Researcher: The target is a YCII-related domain-containing protein from Alphaproteobacteria: MLFAIARRDKPGMAEKRVELLGAHAEYQKGFMDRITFGGGLVADGTDVENFVYGPDGIREVTGNILILDVPNRADAEAFHANDPYTLGGIFELAIIEPFLQRVPPITSE

The starting antibody Fv, numbered sequentially along each chain, is: VH: QVQLVQSGAEVKKPGASVKVSCKGSGYTFTVRPVHWVRQAPGQRLEWIGEIVLLFLDTKYNQKFKGRVTLTVDISASTAYMELSSLRSEDTAVYYCARPGGDLTTLDIIWGQGTLVTVSS VL: DVVMTQSPLSLPVTPGEPASISCRSSQSLLSFEVYNFLNWYLQKPGQSPQLLIYGASTRASGVPDRFSGSGSGTDFTLKISRVEAEDVGVYYCMQSLDIPDTFGQGTKVEIK

Modelled complex:
Amino acid sequence: MLFAIARRDKPGMAEKRVELLGAHAEYQKGFMDRITFGGGLVADGTDVENFVYGPDGIREVTGNILILDVPNRADAEAFHANDPYTLGGIFELAIIEPFLQRVPPITSE
Amino acid sequence: QVQLVQSGAEVKKPGASVKVSCKGSGYTFTVRPVHWVRQAPGQRLEWIGEIVLLFLDTKYNQKFKGRVTLTVDISASTAYMELSSLRSEDTAVYYCARPGGDLTTLDIIWGQGTLVTVSS
Amino acid sequence: DVVMTQSPLSLPVTPGEPASISCRSSQSLLSFEVYNFLNWYLQKPGQSPQLLIYGASTRASGVPDRFSGSGSGTDFTLKISRVEAEDVGVYYCMQSLDIPDTFGQGTKVEIK
């Protein structure tokens, strides 16, 4: 079952994101086969076409959105709750809701 | 203090199965993956698989072609690796490993190793 | 499978001198352009492996600062600024981006 997880950082979390990046990346890797879509949120005016992540780029990220394939809400909430970014206090807001994908259409193949 | 304690050495005949246990202490067993790695005499470390305890997802090295099964008993804080259809080439020290208790950093804790000897 | 290639495979050292170990992967270990899934382990004689470096360059807790890791993508280096007698053992690089996780051949560091 798909869940949308949308998270917004507290103000001033750029350096903490860099500090926790390794722990977060290692955590999330174990679930990559369950993440069907994901990305970082950036401010208006960010040059997204020429964006370079690296340490400087990650400082410009202020939240994220991902679509997670898990059996139920409790699992989606546990995924979010155990994220090192969550444990490190980065997020001020987290939305976790069932997701109905319409675009692109889910193929039956 | 986070610790992983493995079951004792085993001697097996070809065609048998072995089940190695890995008991964790000093942390919650439901969050971090448990990896299994082996080392044959004089050889490099070889990854067997992992079980991601949050959802009990397993990932296996295809080299073992379904001969390996990873399980966990959460209430006993114990992970298990079962290897079936043993061959002499499976003689190795088998390790469990997992991230430590601090969820905001990565520290890997290894068990002491379990020698499995497969001989006729 | 991602092939991990270490050099040298044997490294005799004099205590107090620097040492350097190279690791190359057959494909980039840089995921999301921000993190290298590359670890360094030391296996001392008769012991389990112990993590030294994760993410190519971050020292694990309790690891002395004479150990440092560098590199990105496919080419990585572990350096020991001043080798001590307790640093002997086999050093392995490991990638964890693609399944199966794979190790290098190992570099045996020993006192000459």

Modeller: The structures, and whether a mutation strengthens, weakens or preserves binding, are computed rather than measured.

Researcher: Does heavy-chain F55E with light-chain E33N and L97Q bind less or more avidly than the start?

Modeller: Less avidly, by prediction. Heavy-chain Phe55 nestles against target Phe31, Arg34, Val70 and Asp75, whereas glutamate only grazes Phe31 and Arg34. Neighbouring heavy-chain Val52 and Leu54 also lose target Phe31. Lost hydrophobic packing probably contributes, and the start remains the incumbent.

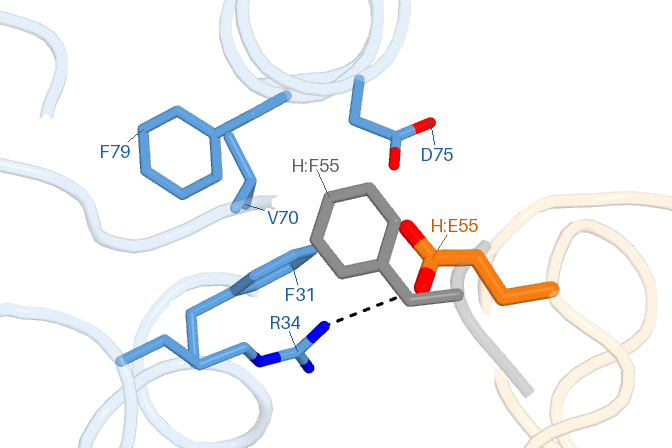
Heavy-chain F55E near target Phe31, Arg34 and Val70, with the old side chain gray, the new orange and target residues blue. In every panel, a dashed line is a polar contact in that particular model; some don't hold up in repeat predictions, and the text doesn't count them.

Researcher: Is heavy-chain L54V and T105E with light-chain F37L an upgrade or a downgrade?

Modeller: A predicted downgrade. The shorter heavy-chain Val54 trades target Phe79 for Asn82, heavy-chain Glu105 makes no lasting contact, and light-chain Leu37 loses target Ala25. Reduced reach may matter, but no mutation is isolated.

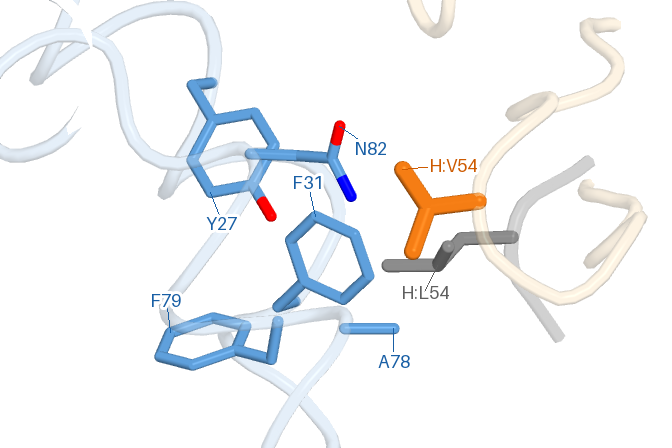
Heavy-chain L54V near target Phe31, Phe79 and Asn82.

Researcher: Might light-chain Y35H, F37L and S96Y bind more poorly?

Modeller: Yes, far poorer binding is expected. Light-chain Tyr35 and Phe37 cover the target helix around Ala25 and Glu26, with the tyrosine hydrogen-bonding to Glu26. Their replacements almost entirely let go. Light-chain Tyr96 rests against target Lys29 but loses serine's backbone hydrogen bond to it.

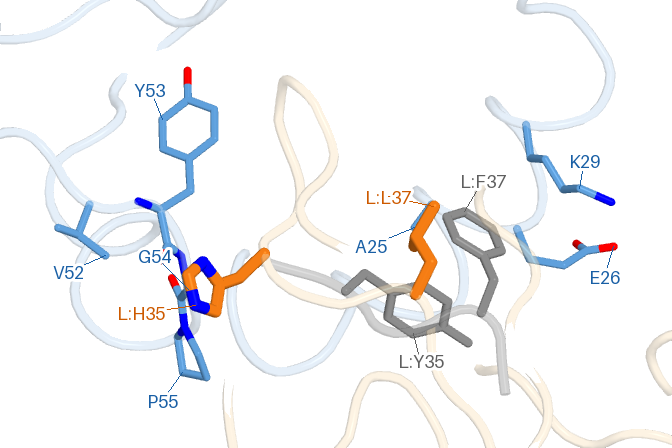
Light-chain Y35H and F37L near target Ala25, Glu26 and Lys29.

Researcher: Does heavy-chain F55D with light-chain S96I and L97D bind less or more avidly?

Modeller: Less avidly, as modelled. Heavy-chain Asp55 gains a salt bridge to target Arg34 and meets Pro71, but gives up Phe31, Val70 and Asp75. The mutated light-chain positions keep their contacts, suggesting that the charge pair cannot replace the ring's packing.

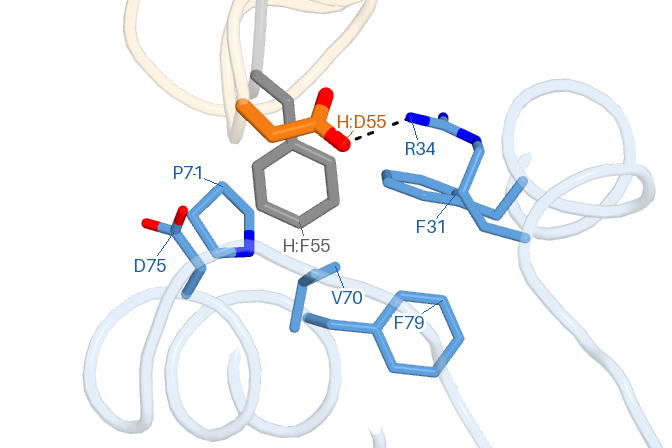
Heavy-chain F55D near target Phe31, Arg34 and Pro71.

Researcher: Is heavy-chain L54Y with light-chain V34G an upgrade or a downgrade?

Modeller: A computed upgrade, and the new incumbent. Heavy-chain Tyr54 exchanges leucine's contacts with target Phe31 and Phe79 for packing and a hydrogen bond with Asp75. Light-chain Gly34 largely relinquishes target Leu21, Tyr53 and Gly54. This mixed exchange does not clearly explain the gain.

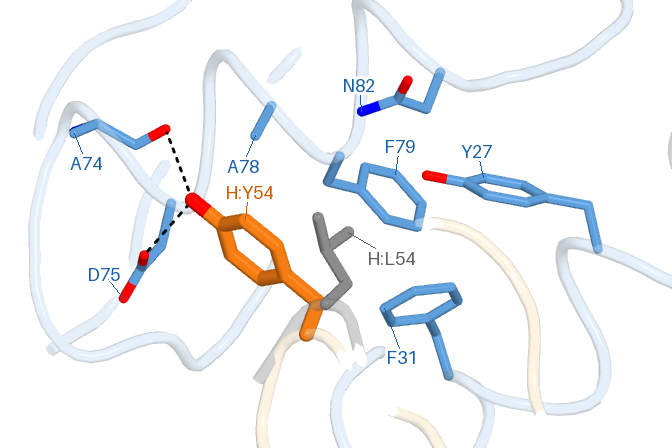
Heavy-chain L54Y near target Phe31, Asp75 and Ala78.

Researcher: Might heavy-chain Y54L and L103I with light-chain S96W bind more poorly than that incumbent?

Modeller: No; it is predicted to bind better and carries forward. Heavy-chain Leu54 recovers target Phe31 and Phe79, while heavy-chain Ile103 reaches target Pro84 as well as Leu87. Light-chain Trp96 keeps the backbone hydrogen bond and lies against target Glu26 and Lys29. The added packing may outweigh salt bridges lost elsewhere.

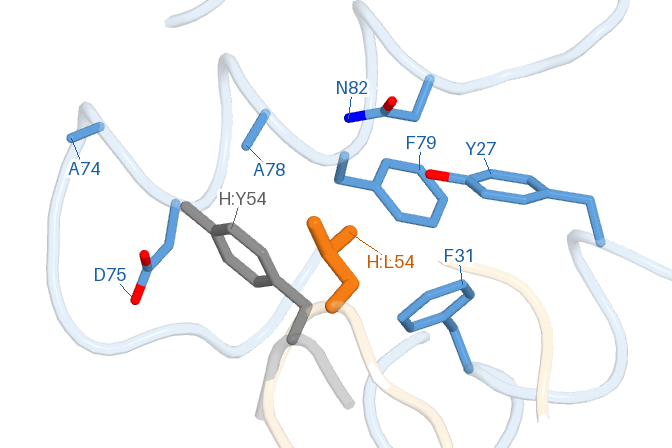
Heavy-chain Y54L near target Phe31, Asp75 and Phe79.

Researcher: Does heavy-chain R32G and L106W with light-chain W96S bind less or more avidly?

Modeller: More avidly, by prediction, so it becomes the incumbent. Heavy-chain Trp106 keeps target Ala23 and Glu26 and swaps Gly22 for Tyr27, which heavy-chain Ile103 now also touches. Enclosing that aromatic ring plausibly helps, though the credit cannot be separated. Heavy-chain position 32 has no stable contact either way, and light-chain Ser96 retains just the backbone hydrogen bond.

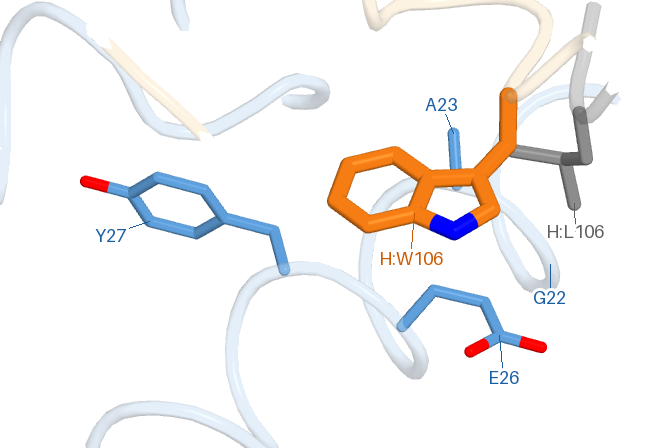
Heavy-chain L106W near target Ala23, Glu26 and Tyr27.

Researcher: Is light-chain E33D with F37H an upgrade or a downgrade?

Modeller: A modelled downgrade. The incumbent's light-chain Glu33 hydrogen-bonds to target His24 and Gln28, but the shorter aspartate reaches only Gln28. Light-chain His37 loses target Glu26, and heavy-chain Ile103 slips off target Tyr27. Any of these losses could contribute.

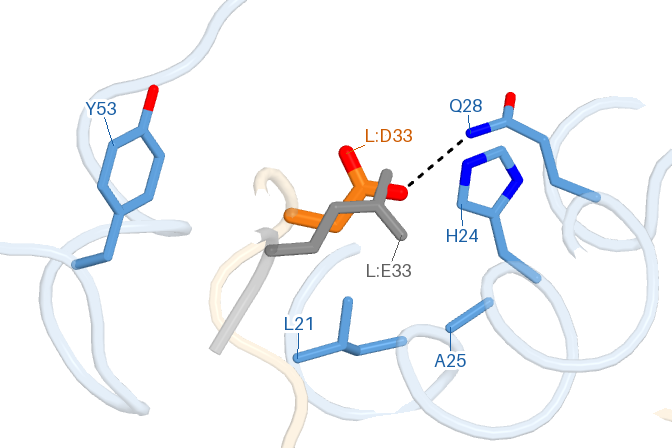
Light-chain E33D near target His24 and Gln28.

Researcher: Might light-chain Y35T with S96V bind more poorly?

Modeller: Yes, much poorer binding is expected. Light-chain Tyr35 spans target Leu21, Gly22, Ala25 and Glu26; threonine touches only Leu21, apparently too short for the Glu26 hydrogen bond. Light-chain Val96 contacts target Lys29 but loses the backbone hydrogen bond.

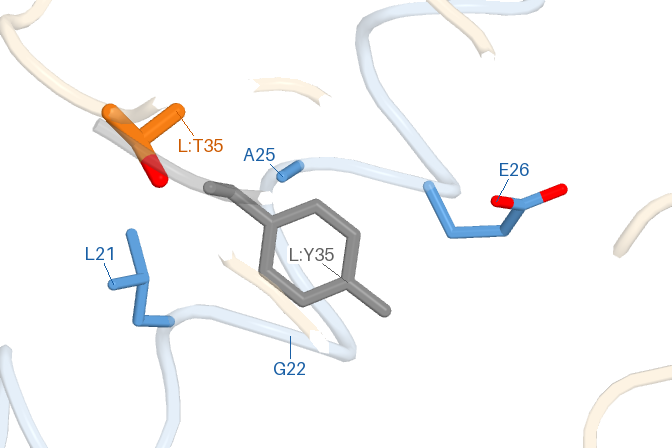
Light-chain Y35T near target Leu21, Ala25 and Glu26.

Researcher: Does heavy-chain D57E with light-chain F37I bind less or more avidly?

Modeller: Far less avidly, as computed. Heavy-chain Glu57 preserves the salt bridge to target Arg34 but brings its charge near Asp33, where repulsion is likely. Light-chain Ile37 loses the ring's hold on target Ala25, Glu26 and Lys29.

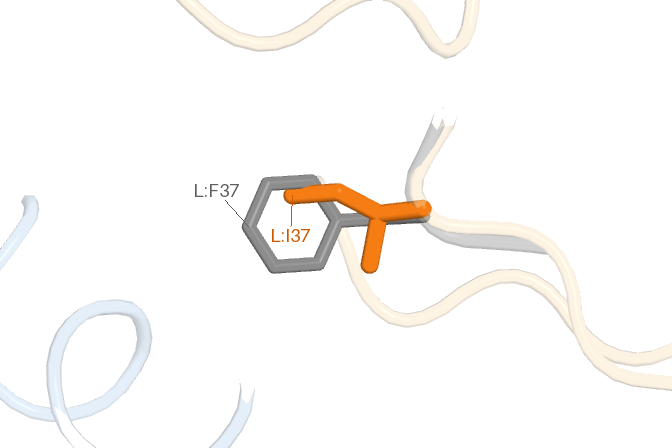
Light-chain F37I, with the old binder overlaid on the new pose and no target residue close enough to draw.

Researcher: Is heavy-chain T104F with light-chain Y35N an upgrade or a downgrade?

Modeller: A large predicted downgrade. Light-chain Asn35 keeps target Leu21 and Ala25 but loses Gly22 and Glu26, so a small polar group seems a poor substitute for tyrosine. Heavy-chain Phe104 also trades target Leu87 for Glu19, and packing around target Tyr27 thins.

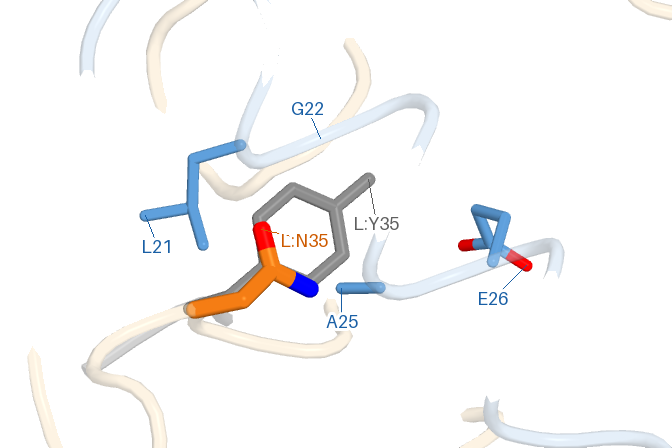
Light-chain Y35N near target Leu21, Gly22 and Glu26.

Researcher: Might heavy-chain T104V with light-chain E33M and Y35K bind more poorly?

Modeller: Yes, it is expected to bind far more poorly. Heavy-chain Val104 keeps threonine's contacts, which points toward the other mutations. Light-chain Met33 and Lys35 still lie along the target helix, but the hydrogen bonds to its His24, Gln28 and Glu26 disappear. Lysine forms no salt bridge with target Glu26, despite their opposite charges.

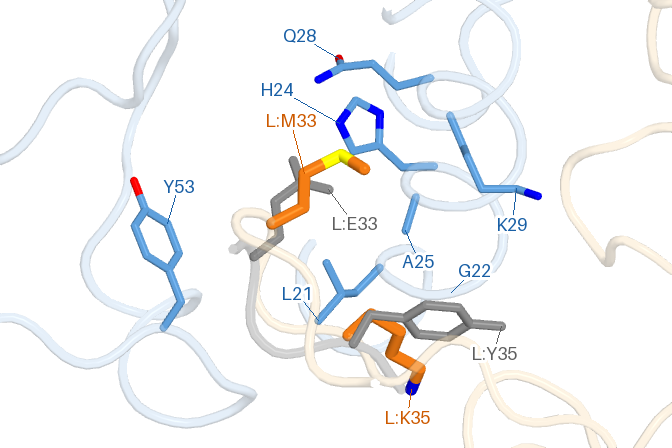
Light-chain E33M and Y35K near target His24, Ala25 and Gln28.

Researcher: Does heavy-chain L54Y with light-chain S96E bind less or more avidly?

Modeller: Much less avidly, by prediction. Light-chain Glu96 keeps the backbone hydrogen bond to target Lys29 but sits near the like-charged Glu26. Heavy-chain Tyr54 again trades target Phe31 and Phe79 for Asp75. Since that tyrosine appears in an earlier improved variant, repulsion is the likelier cause, although the background differs.

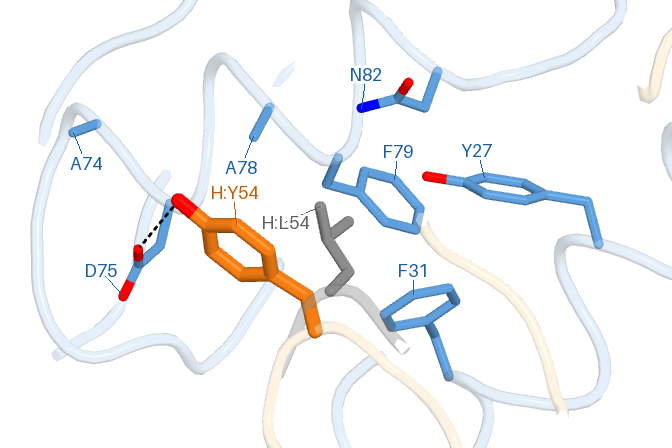
Heavy-chain L54Y near target Phe31, Asp75 and Phe79.

Researcher: Is heavy-chain F55H and D57N with light-chain F37T an upgrade or a downgrade?

Modeller: A steep modelled downgrade. Heavy-chain His55 retains only target Phe31, and neutral heavy-chain Asn57 reduces the salt bridge with target Arg34 to a hydrogen bond. Light-chain Thr37 disengages from the target helix. The losses on both chains probably add up.

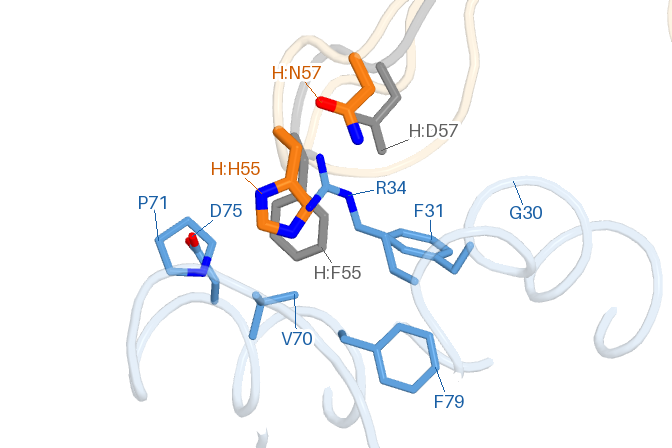
Heavy-chain F55H and D57N near target Phe31, Arg34 and Val70.

Researcher: Which variant ranks best overall?

Modeller: The incumbent, which differs from the start by heavy-chain R32G, L103I and L106W and light-chain V34G. It is predicted to bind far better than the start, with a confidently modelled interface: VH: QVQLVQSGAEVKKPGASVKVSCKGSGYTFTVGPVHWVRQAPGQRLEWIGEIVLLFLDTKYNQKFKGRVTLTVDISASTAYMELSSLRSEDTAVYYCARPGGDITTWDIIWGQGTLVTVSS VL: DVVMTQSPLSLPVTPGEPASISCRSSQSLLSFEGYNFLNWYLQKPGQSPQLLIYGASTRASGVPDRFSGSGSGTDFTLKISRVEAEDVGVYYCMQSLDIPDTFGQGTKVEIK

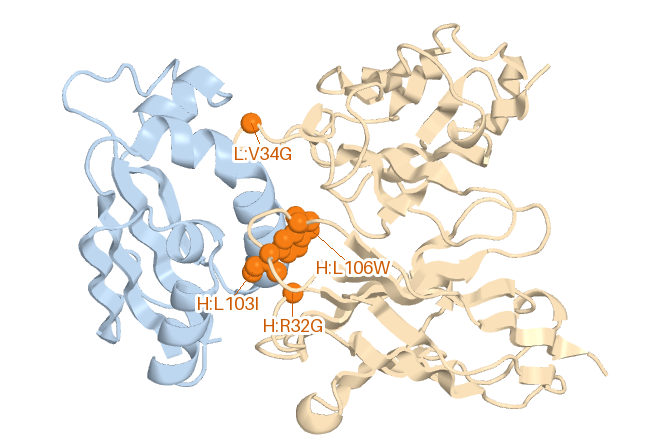
The whole final complex, with the target pale blue, the binder pale orange and side chains that differ from the start as orange spheres.

Researcher: What does this target want from a binder?

Modeller: The predictions favor aromatic rings along the target helix around Ala25 and Glu26: light-chain Tyr35, which also supplies a hydrogen bond, and light-chain Phe37. Nearby, they favor light-chain Glu33, long enough to reach target His24 and Gln28, and a backbone hydrogen bond from light-chain position 96 to target Lys29, which serine and tryptophan both allow.

They also favor hydrophobic heavy-chain Leu54 and Phe55 around target Phe31, though tyrosine can be tolerated at 54, and heavy-chain Ile103 and Trp106 around target Tyr27. The short acidic heavy-chain Asp57 suits target Arg34.

They disfavor replacing the rings at light-chain 35 and 37 or heavy-chain 55, and placing acids beside target Glu26 or Asp33. Because every variant combines mutations, each of these preferences remains an inference.